Engineer: How does a binder grip a site made mostly of loops, where exposed leucines lie among glycines and acidic side chains? The target is a superoxide dismutase copper/zinc binding domain-containing protein from a viral metagenome.

Its sequence is: MIQAVAVFSGETVKGEVTFSQMGSDVVIVAKFSALPPGDHGFHIHKAGDLRGEGCQGACDHFTTGSTIHGGPPGSLGGEGKRHTGDLGNIKQEEEKTYTLSNLSVEDLWGRSMIVHADPDDLGLGQEEDSKTTGHSGARIGCAVIGRVDCPPKVGGSRKKRASRKKKCCKH

The starting design, a minibinder of 71 residues with two helices, is: PSKAEKKEYYKLRSKFKKIYKKQRKVKAKLKALKKAGLSGSKEGKRLQKLKEKYDRQLSKLRNKIEKYPAQ

Predicted complex (target, then binder):
Amino acid sequence: MIQAVAVFSGETVKGEVTFSQMGSDVVIVAKFSALPPGDHGFHIHKAGDLRGEGCQGACDHFTTGSTIHGGPPGSLGGEGKRHTGDLGNIKQEEEKTYTLSNLSVEDLWGRSMIVHADPDDLGLGQEEDSKTTGHSGARIGCAVIGRVDCPPKVGGSRKKRASRKKKCCKH
Amino acid sequence: PSKAEKKEYYKLRSKFKKIYKKQRKVKAKLKALKKAGLSGSKEGKRLQKLKEKYDRQLSKLRNKIEKYPAQ
Repeated sequence: MIQAVAVFSGETVKGEVTFSQMGSDVVIVAKFSALPPGDHGFHIHKAGDLRGEGCQGACDHFTTGSTIHGGPPGSLGGEGKRHTGDLGNIKQEEEKTYTLSNLSVEDLWGRSMIVHADPDDLGLGQEEDSKTTGHSGARIGCAVIGRVDCPPKVGGSRKKRASRKKKCCKH
Repeated sequence: PSKAEKKEYYKLRSKFKKIYKKQRKVKAKLKALKKAGLSGSKEGKRLQKLKEKYDRQLSKLRNKIEKYPAQ
């Protein structure tokens, strides 16, 4: 069941990121229908404050442990460490799924997802900021991780569904 | 992961670092040519194609390095 969503509504960065609780893990599904060509660094940032130049209010990459930048889950940059929010790279029309262990979707509500201009070097580059941001460049898309409580209606959504536990929103 | 899988992972990382370093040098040369107004020169065009070749190689290597979550 999807419990959070981040929506990118720009013309050049357009996509949706969903978050579901699976036991003690968060499953993230991301797909962008619009992105500039190439690889783009893709991360959870600590805050959902998107004010400031380049969404600077979003602060650093989200972490529950290591402060050293690495790759996505199962890819360990440099020192076998990564921020919890490090998700590596994403391309246009590529659907990616990530599993973050020992995390609650509630801990992500109100934080942000950010897409960067440049590829994330997975902490393996030889740049000053490889170990902090993956040398990912400017923040070109920013979206708050919003709480899902009233899922949008779909065709036929007024039909009774035996598996639903929560009310749909009424319009 | 197995001993063999760890060895392959570290091979990919080593290759990524080598190509990354090569591309960094090409990017530095392109920056110098841009500052001199020579981006459109024969050398500028050659280096741009070389950078794009490294872009593709690095993208493939990042995909392989990231594949553990995708298995």

Analyst: All the structures and outcomes here are computed predictions, not measurements. Each trial alters the template, meaning the best design so far.

Engineer: The first trial is K17D. In the binder's first helix, K17 rests against target L124. What happens?

Analyst: Predicted affinity decreases sharply, and no reliable bound arrangement emerges. Aspartate probably offers L124 too little hydrocarbon while bringing negative charge toward an acidic loop. The template keeps K17.

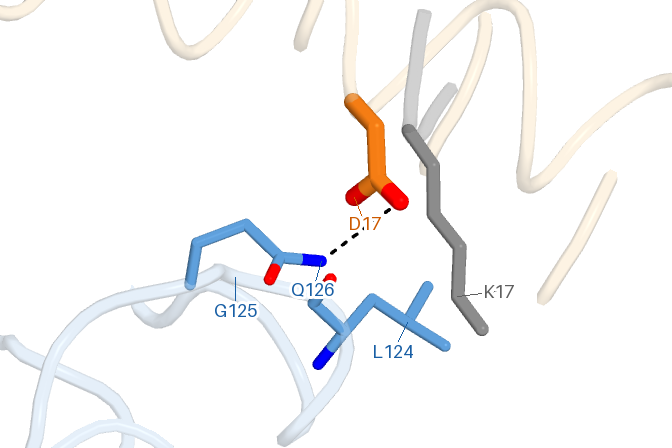
K17D is shown near target L124, G125 and Q126, with the old side chain gray, the new one orange and target residues blue. These views use one predicted model apiece and draw its polar contacts as dashes; the text goes by what most predictions agree on, which may be fewer bonds.

Engineer: Next door, binder F16 lies against target D121 and L124. What does F16Y do?

Analyst: It increases predicted affinity and becomes the template. Y16 still meets L124. Elsewhere, binder Y9 reaches target G77 and binder Y68 forms a backbone hydrogen bond with target L76, while binder I65 loses its bond to target S75. The added hydroxyl has no evident partner, so the benefit may be indirect.

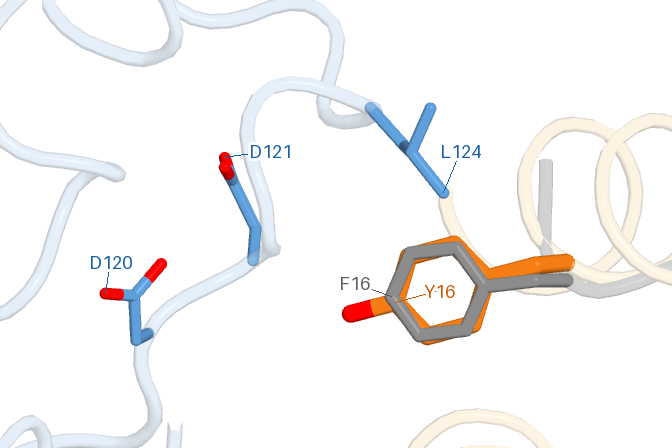
F16Y is shown with target D120, D121 and L124.

Engineer: Now take K17Q, K18A, I65V and Y68L together. K17 touches target L124, and K18 has no lasting contact. I65, in the second helix, meets target L122 and L124, while loop residue Y68 contacts target L76.

Analyst: Predicted affinity increases, and all four enter the template. Q17 hydrogen bonds to target Q126 and the backbone of L124. V65 keeps only L124, L68 retains the contact and backbone bond with L76, and binder Y9 and Y10 now lean on target E79. A neutral amide plausibly suits the exposed loop backbone, but this trial cannot divide the credit.

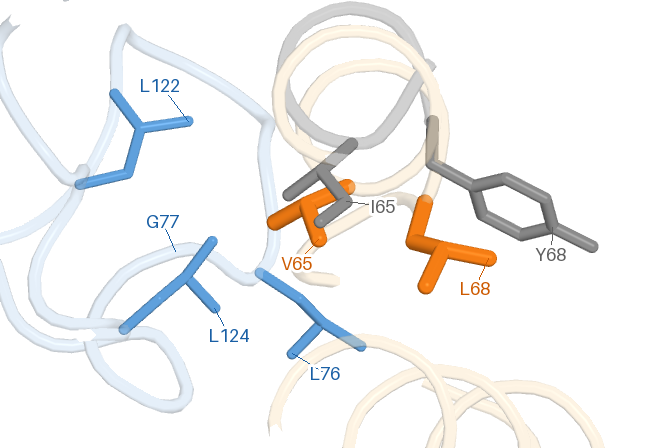
I65V and Y68L appear beside target L76, G77, L122 and L124.

Engineer: What about E5N, R24E, R62K and L68F? E5 grazes target L76, which L68 holds. R24 forms a salt bridge with target E127, and R62 forms one with target D39 while lying against P119 and L122.

Analyst: There is a large decrease in predicted affinity, with no dependable placement of the binder, so the template stands. Reversing the charge opposite E127 is a reasonable suspect, though any of the four could contribute.

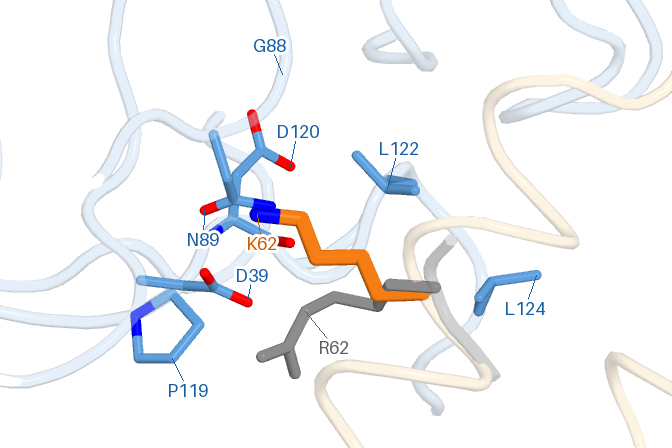
R62K, overlaid on the earlier design's pose, is shown near target D39, P119 and L122.

Engineer: P69, in the binder's tail, only brushes target G74, S75 and L76. How does P69D fare?

Analyst: Predicted affinity decreases, and proline stays. D69 still skims G74 and L76, so the contacts explain little. Proline may help by restraining the tail's backbone.

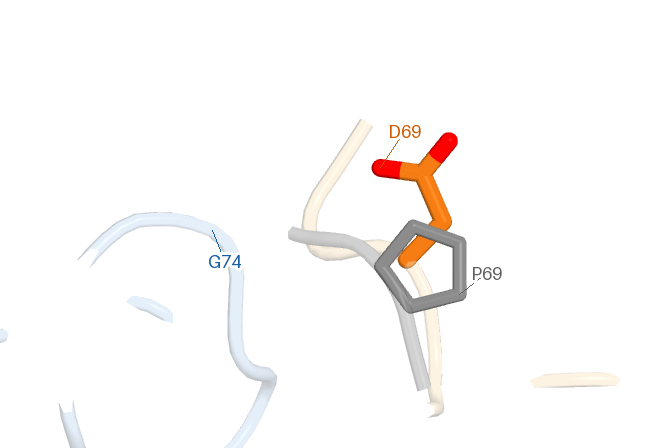
P69D is shown beside target G74.

Engineer: Binder L68 sits against target L76, with a hydrogen bond between their backbones. What follows from L68Y alone?

Analyst: A decrease in predicted affinity, so L68 remains. Tyrosine touches L76 but lacks the backbone bond, and the bond from binder A70 to target G74 also disappears. Since Y68 makes its bond in an earlier template, the ring probably fits less well in these particular surroundings.

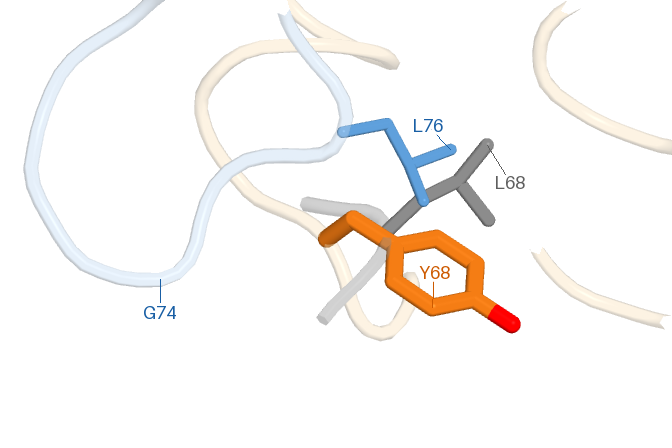
L68Y appears with target G74 and L76.

Engineer: Consider Y10E, Q17H, K21N and E66L. Y10 contacts target E79, Q17 bonds to target L124 and Q126, and K21 grazes Q126. E66 rests on target P72 and L122 and pairs with K96.

Analyst: Predicted affinity decreases greatly, and none is kept. H17 preserves both hydrogen bonds and N21 still grazes Q126. However, E10 leaves E79, and L66 keeps P72 and L122 without the salt bridge. Repulsion at E79 and the missing charge pair are plausible causes, neither tested alone.

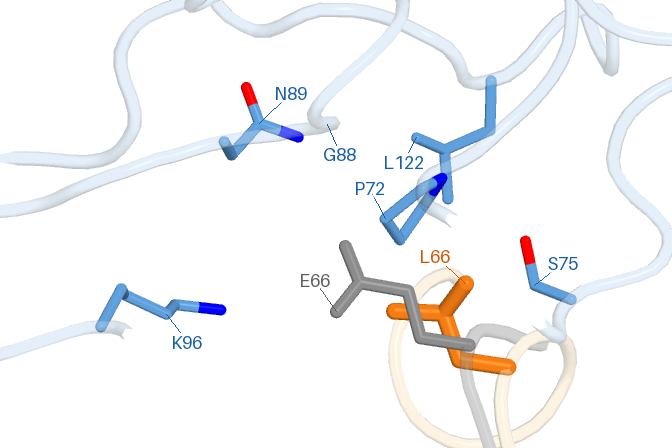
E66L is shown among target P72, N89, K96 and L122.

Engineer: Binder Y16 now touches target D121 and L124. What if Y16F removes its hydroxyl?

Analyst: That decreases predicted affinity steeply, so tyrosine stays. F16 touches the same two residues, but binder Y20 loses its hydrogen bonds to target E127 and H135 and lies against D121 and G125 instead. The hydroxyl may therefore influence how the ring one helical turn away is seated.

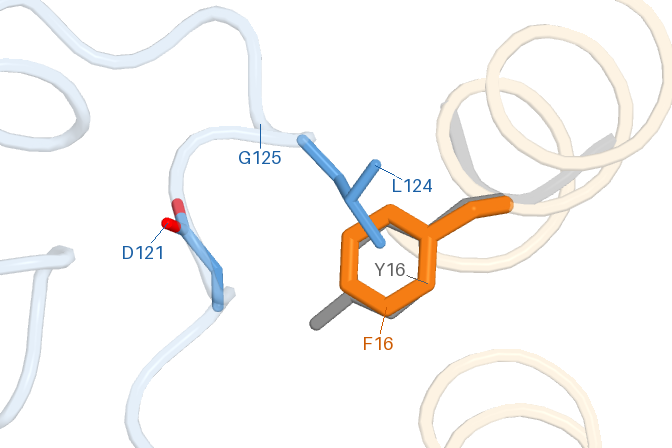
Y16F appears near target D121, L124 and G125.

Engineer: And Q17Y, replacing the glutamine that bonds to target Q126 and the L124 backbone?

Analyst: Predicted affinity decreases, leaving Q17 in the template. Y17 lies against Q126 but makes neither hydrogen bond. Contact with a ring apparently cannot replace well-placed polar bonds here.

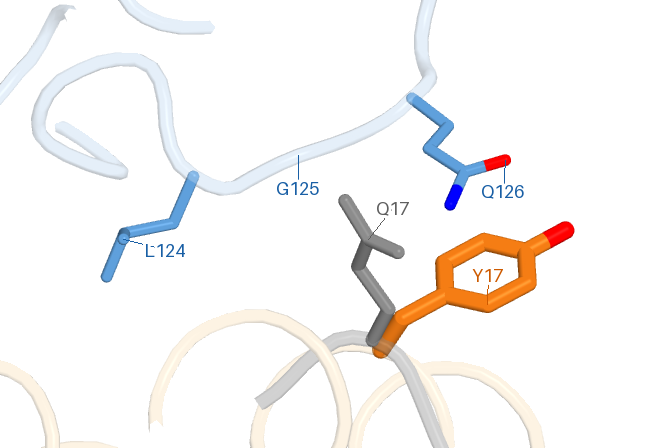
Q17Y is shown with target L124, G125 and Q126.

Engineer: Another trial combines K11R, R62M, V65I and L68I. K11 has no stable contact. R62 pairs with target D39 and touches P119 and L122, V65 meets target L124, and L68 holds target L76.

Analyst: The decrease in predicted affinity is large, and the template is unchanged. R11 stays unengaged and I65 keeps L124. M62 touches target D121 and L122 but loses D39, while I68 gives up L76 and merely brushes target G74. Neutral methionine cannot form the salt bridge, which may matter alongside the loosened tail.

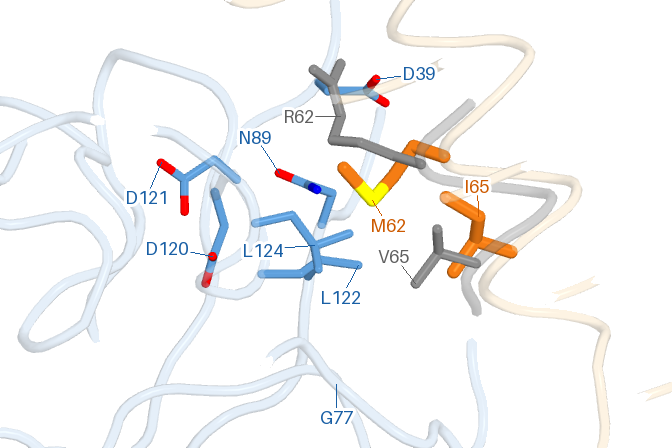
R62M and V65I appear near target D39, D121, L122 and L124.

Engineer: Q17G removes the side chain that bonds to target L124 and Q126. What is the result?

Analyst: Predicted affinity decreases, so glutamine is retained. G17 has no persistent contact, and glycine also tends to destabilize helices. Either effect could explain the loss.

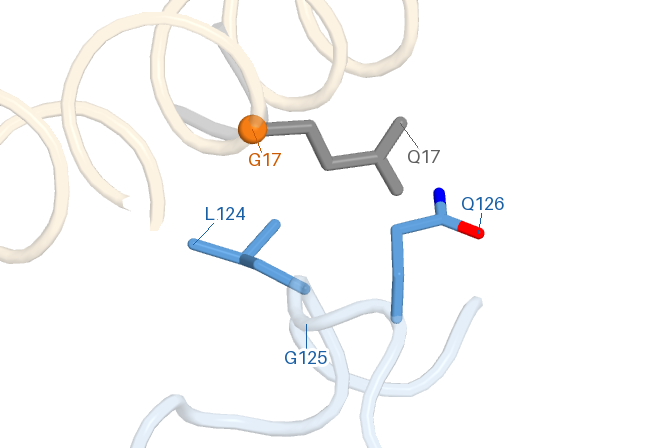
Q17G is shown beside target L124, G125 and Q126.

Engineer: How about K11R, K15Q, Q17K and V65I? Neither lysine steadily engages the target, Q17 bonds to target L124 and Q126, and V65 touches L124.

Analyst: Together they decrease predicted affinity markedly and are dropped. R11 and Q15 remain unengaged, and I65 still meets L124. K17 only skims L124 and Q126, and binder Y20 loses its bond to target H135. Losing glutamine's bonds probably contributes, as the single substitutions suggest, but may not account for everything.

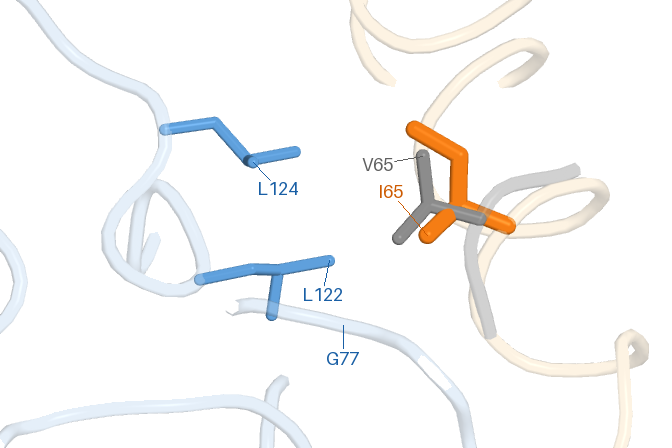
V65I appears with target G77, L122 and L124.

Engineer: At the binder's N terminus, P1 leans on target L76. What does P1A change?

Analyst: Predicted affinity is essentially unchanged, and the template keeps P1. Alanine also touches L76, and binder Y9 picks up target G77. This contact does not seem to need proline's ring.

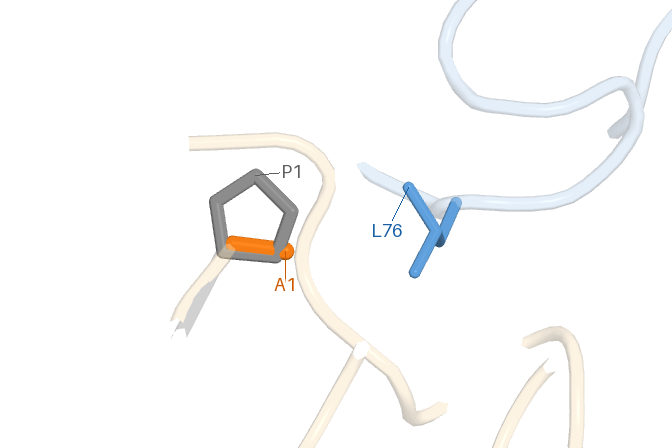
P1A is shown next to target L76.

Engineer: Next come Y16R, K21R, R24Y and R62H. Y16 contacts target D121 and L124, and K21 grazes target Q126. R24 and R62 pair with target E127 and D39, respectively.

Analyst: Predicted affinity decreases severely, the binder's position becomes uncertain, and the template stands. Replacing an interface ring and both salt-bridging arginines probably removes too much support at once, though their shares cannot be separated.

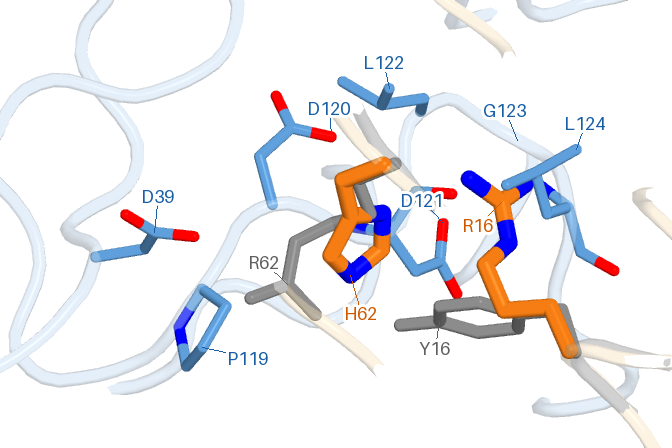
R62H and Y16R, overlaid on the earlier design's pose, appear near target D39, D121, L122 and L124.

Engineer: What of A36K, G40N, V65I and L68I? A36, in the first helix, and G40, in the connecting loop, have no lasting contacts. V65 meets target L124, and L68 holds target L76.

Analyst: Predicted affinity holds about level, so the set is not adopted. K36 and N40 stay unengaged, I65 meets L124, and I68 keeps both the L76 contact and the backbone bond. The first helix trades some contacts. Both isoleucines are thus tolerated here, which points toward R62M in the earlier set containing them, without proving it responsible.

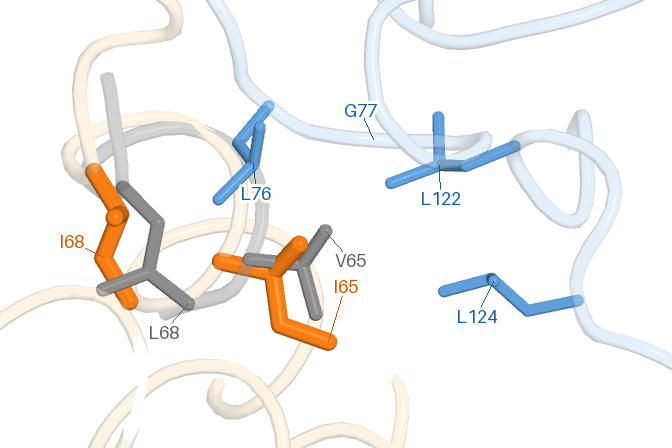
L68I and V65I are shown with target L76, G77, L122 and L124.

Engineer: Binder K21 makes only glancing contact with target Q126. And with K21S?

Analyst: There is no appreciable change in predicted affinity, and K21 stays. Serine has no steady contact, suggesting that the lysine's light touch adds little.

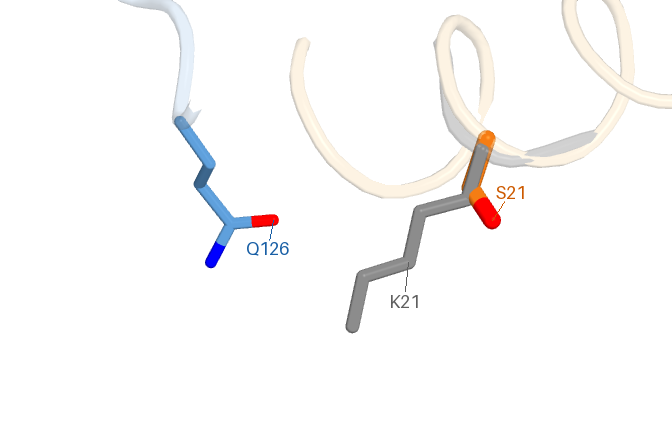
K21S appears beside target Q126.

Engineer: Which design comes out best overall?

Analyst: The template carrying F16Y, K17Q, K18A, I65V and Y68L, with a large increase in predicted affinity over the start.

Its sequence is: PSKAEKKEYYKLRSKYQAIYKKQRKVKAKLKALKKAGLSGSKEGKRLQKLKEKYDRQLSKLRNKVEKLPAQ

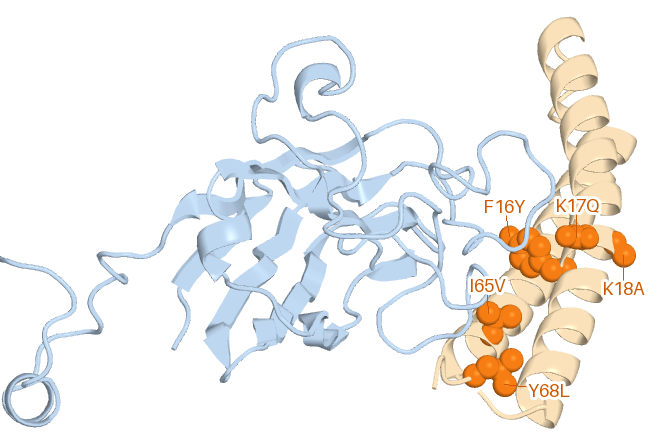
The whole final complex shows the target in pale blue and the binder in pale orange, with side chains that differ from the start as orange spheres.

Engineer: So what does this target want from a binder?

Analyst: The predictions favor covering its exposed leucines while satisfying the polar groups around them. Binder Y9, R13, Y16 and V65 surround target L124. The clearest preferences, backed by single substitutions, are tyrosine over phenylalanine at binder position 16 and a hydrogen-bonding glutamine at 17. In the tail, they favor an aliphatic residue at 68 and proline at 69, with backbone bonds to target L76 and G74.

They also favor complementary charges, with binder R13, R24 and R62 facing target E79, E127 and D39, and binder E66 facing target K96. That evidence is weaker, since the last three binder residues change only in groups and R13 is never varied. Neither is binder Y20, which bonds to target E127 and H135.

Binder positions 1 and 21 appear tolerant. The predictions disfavor aspartate at 17 or 69, tyrosine at 17 or 68, glycine at 17, and combinations that break the salt bridges.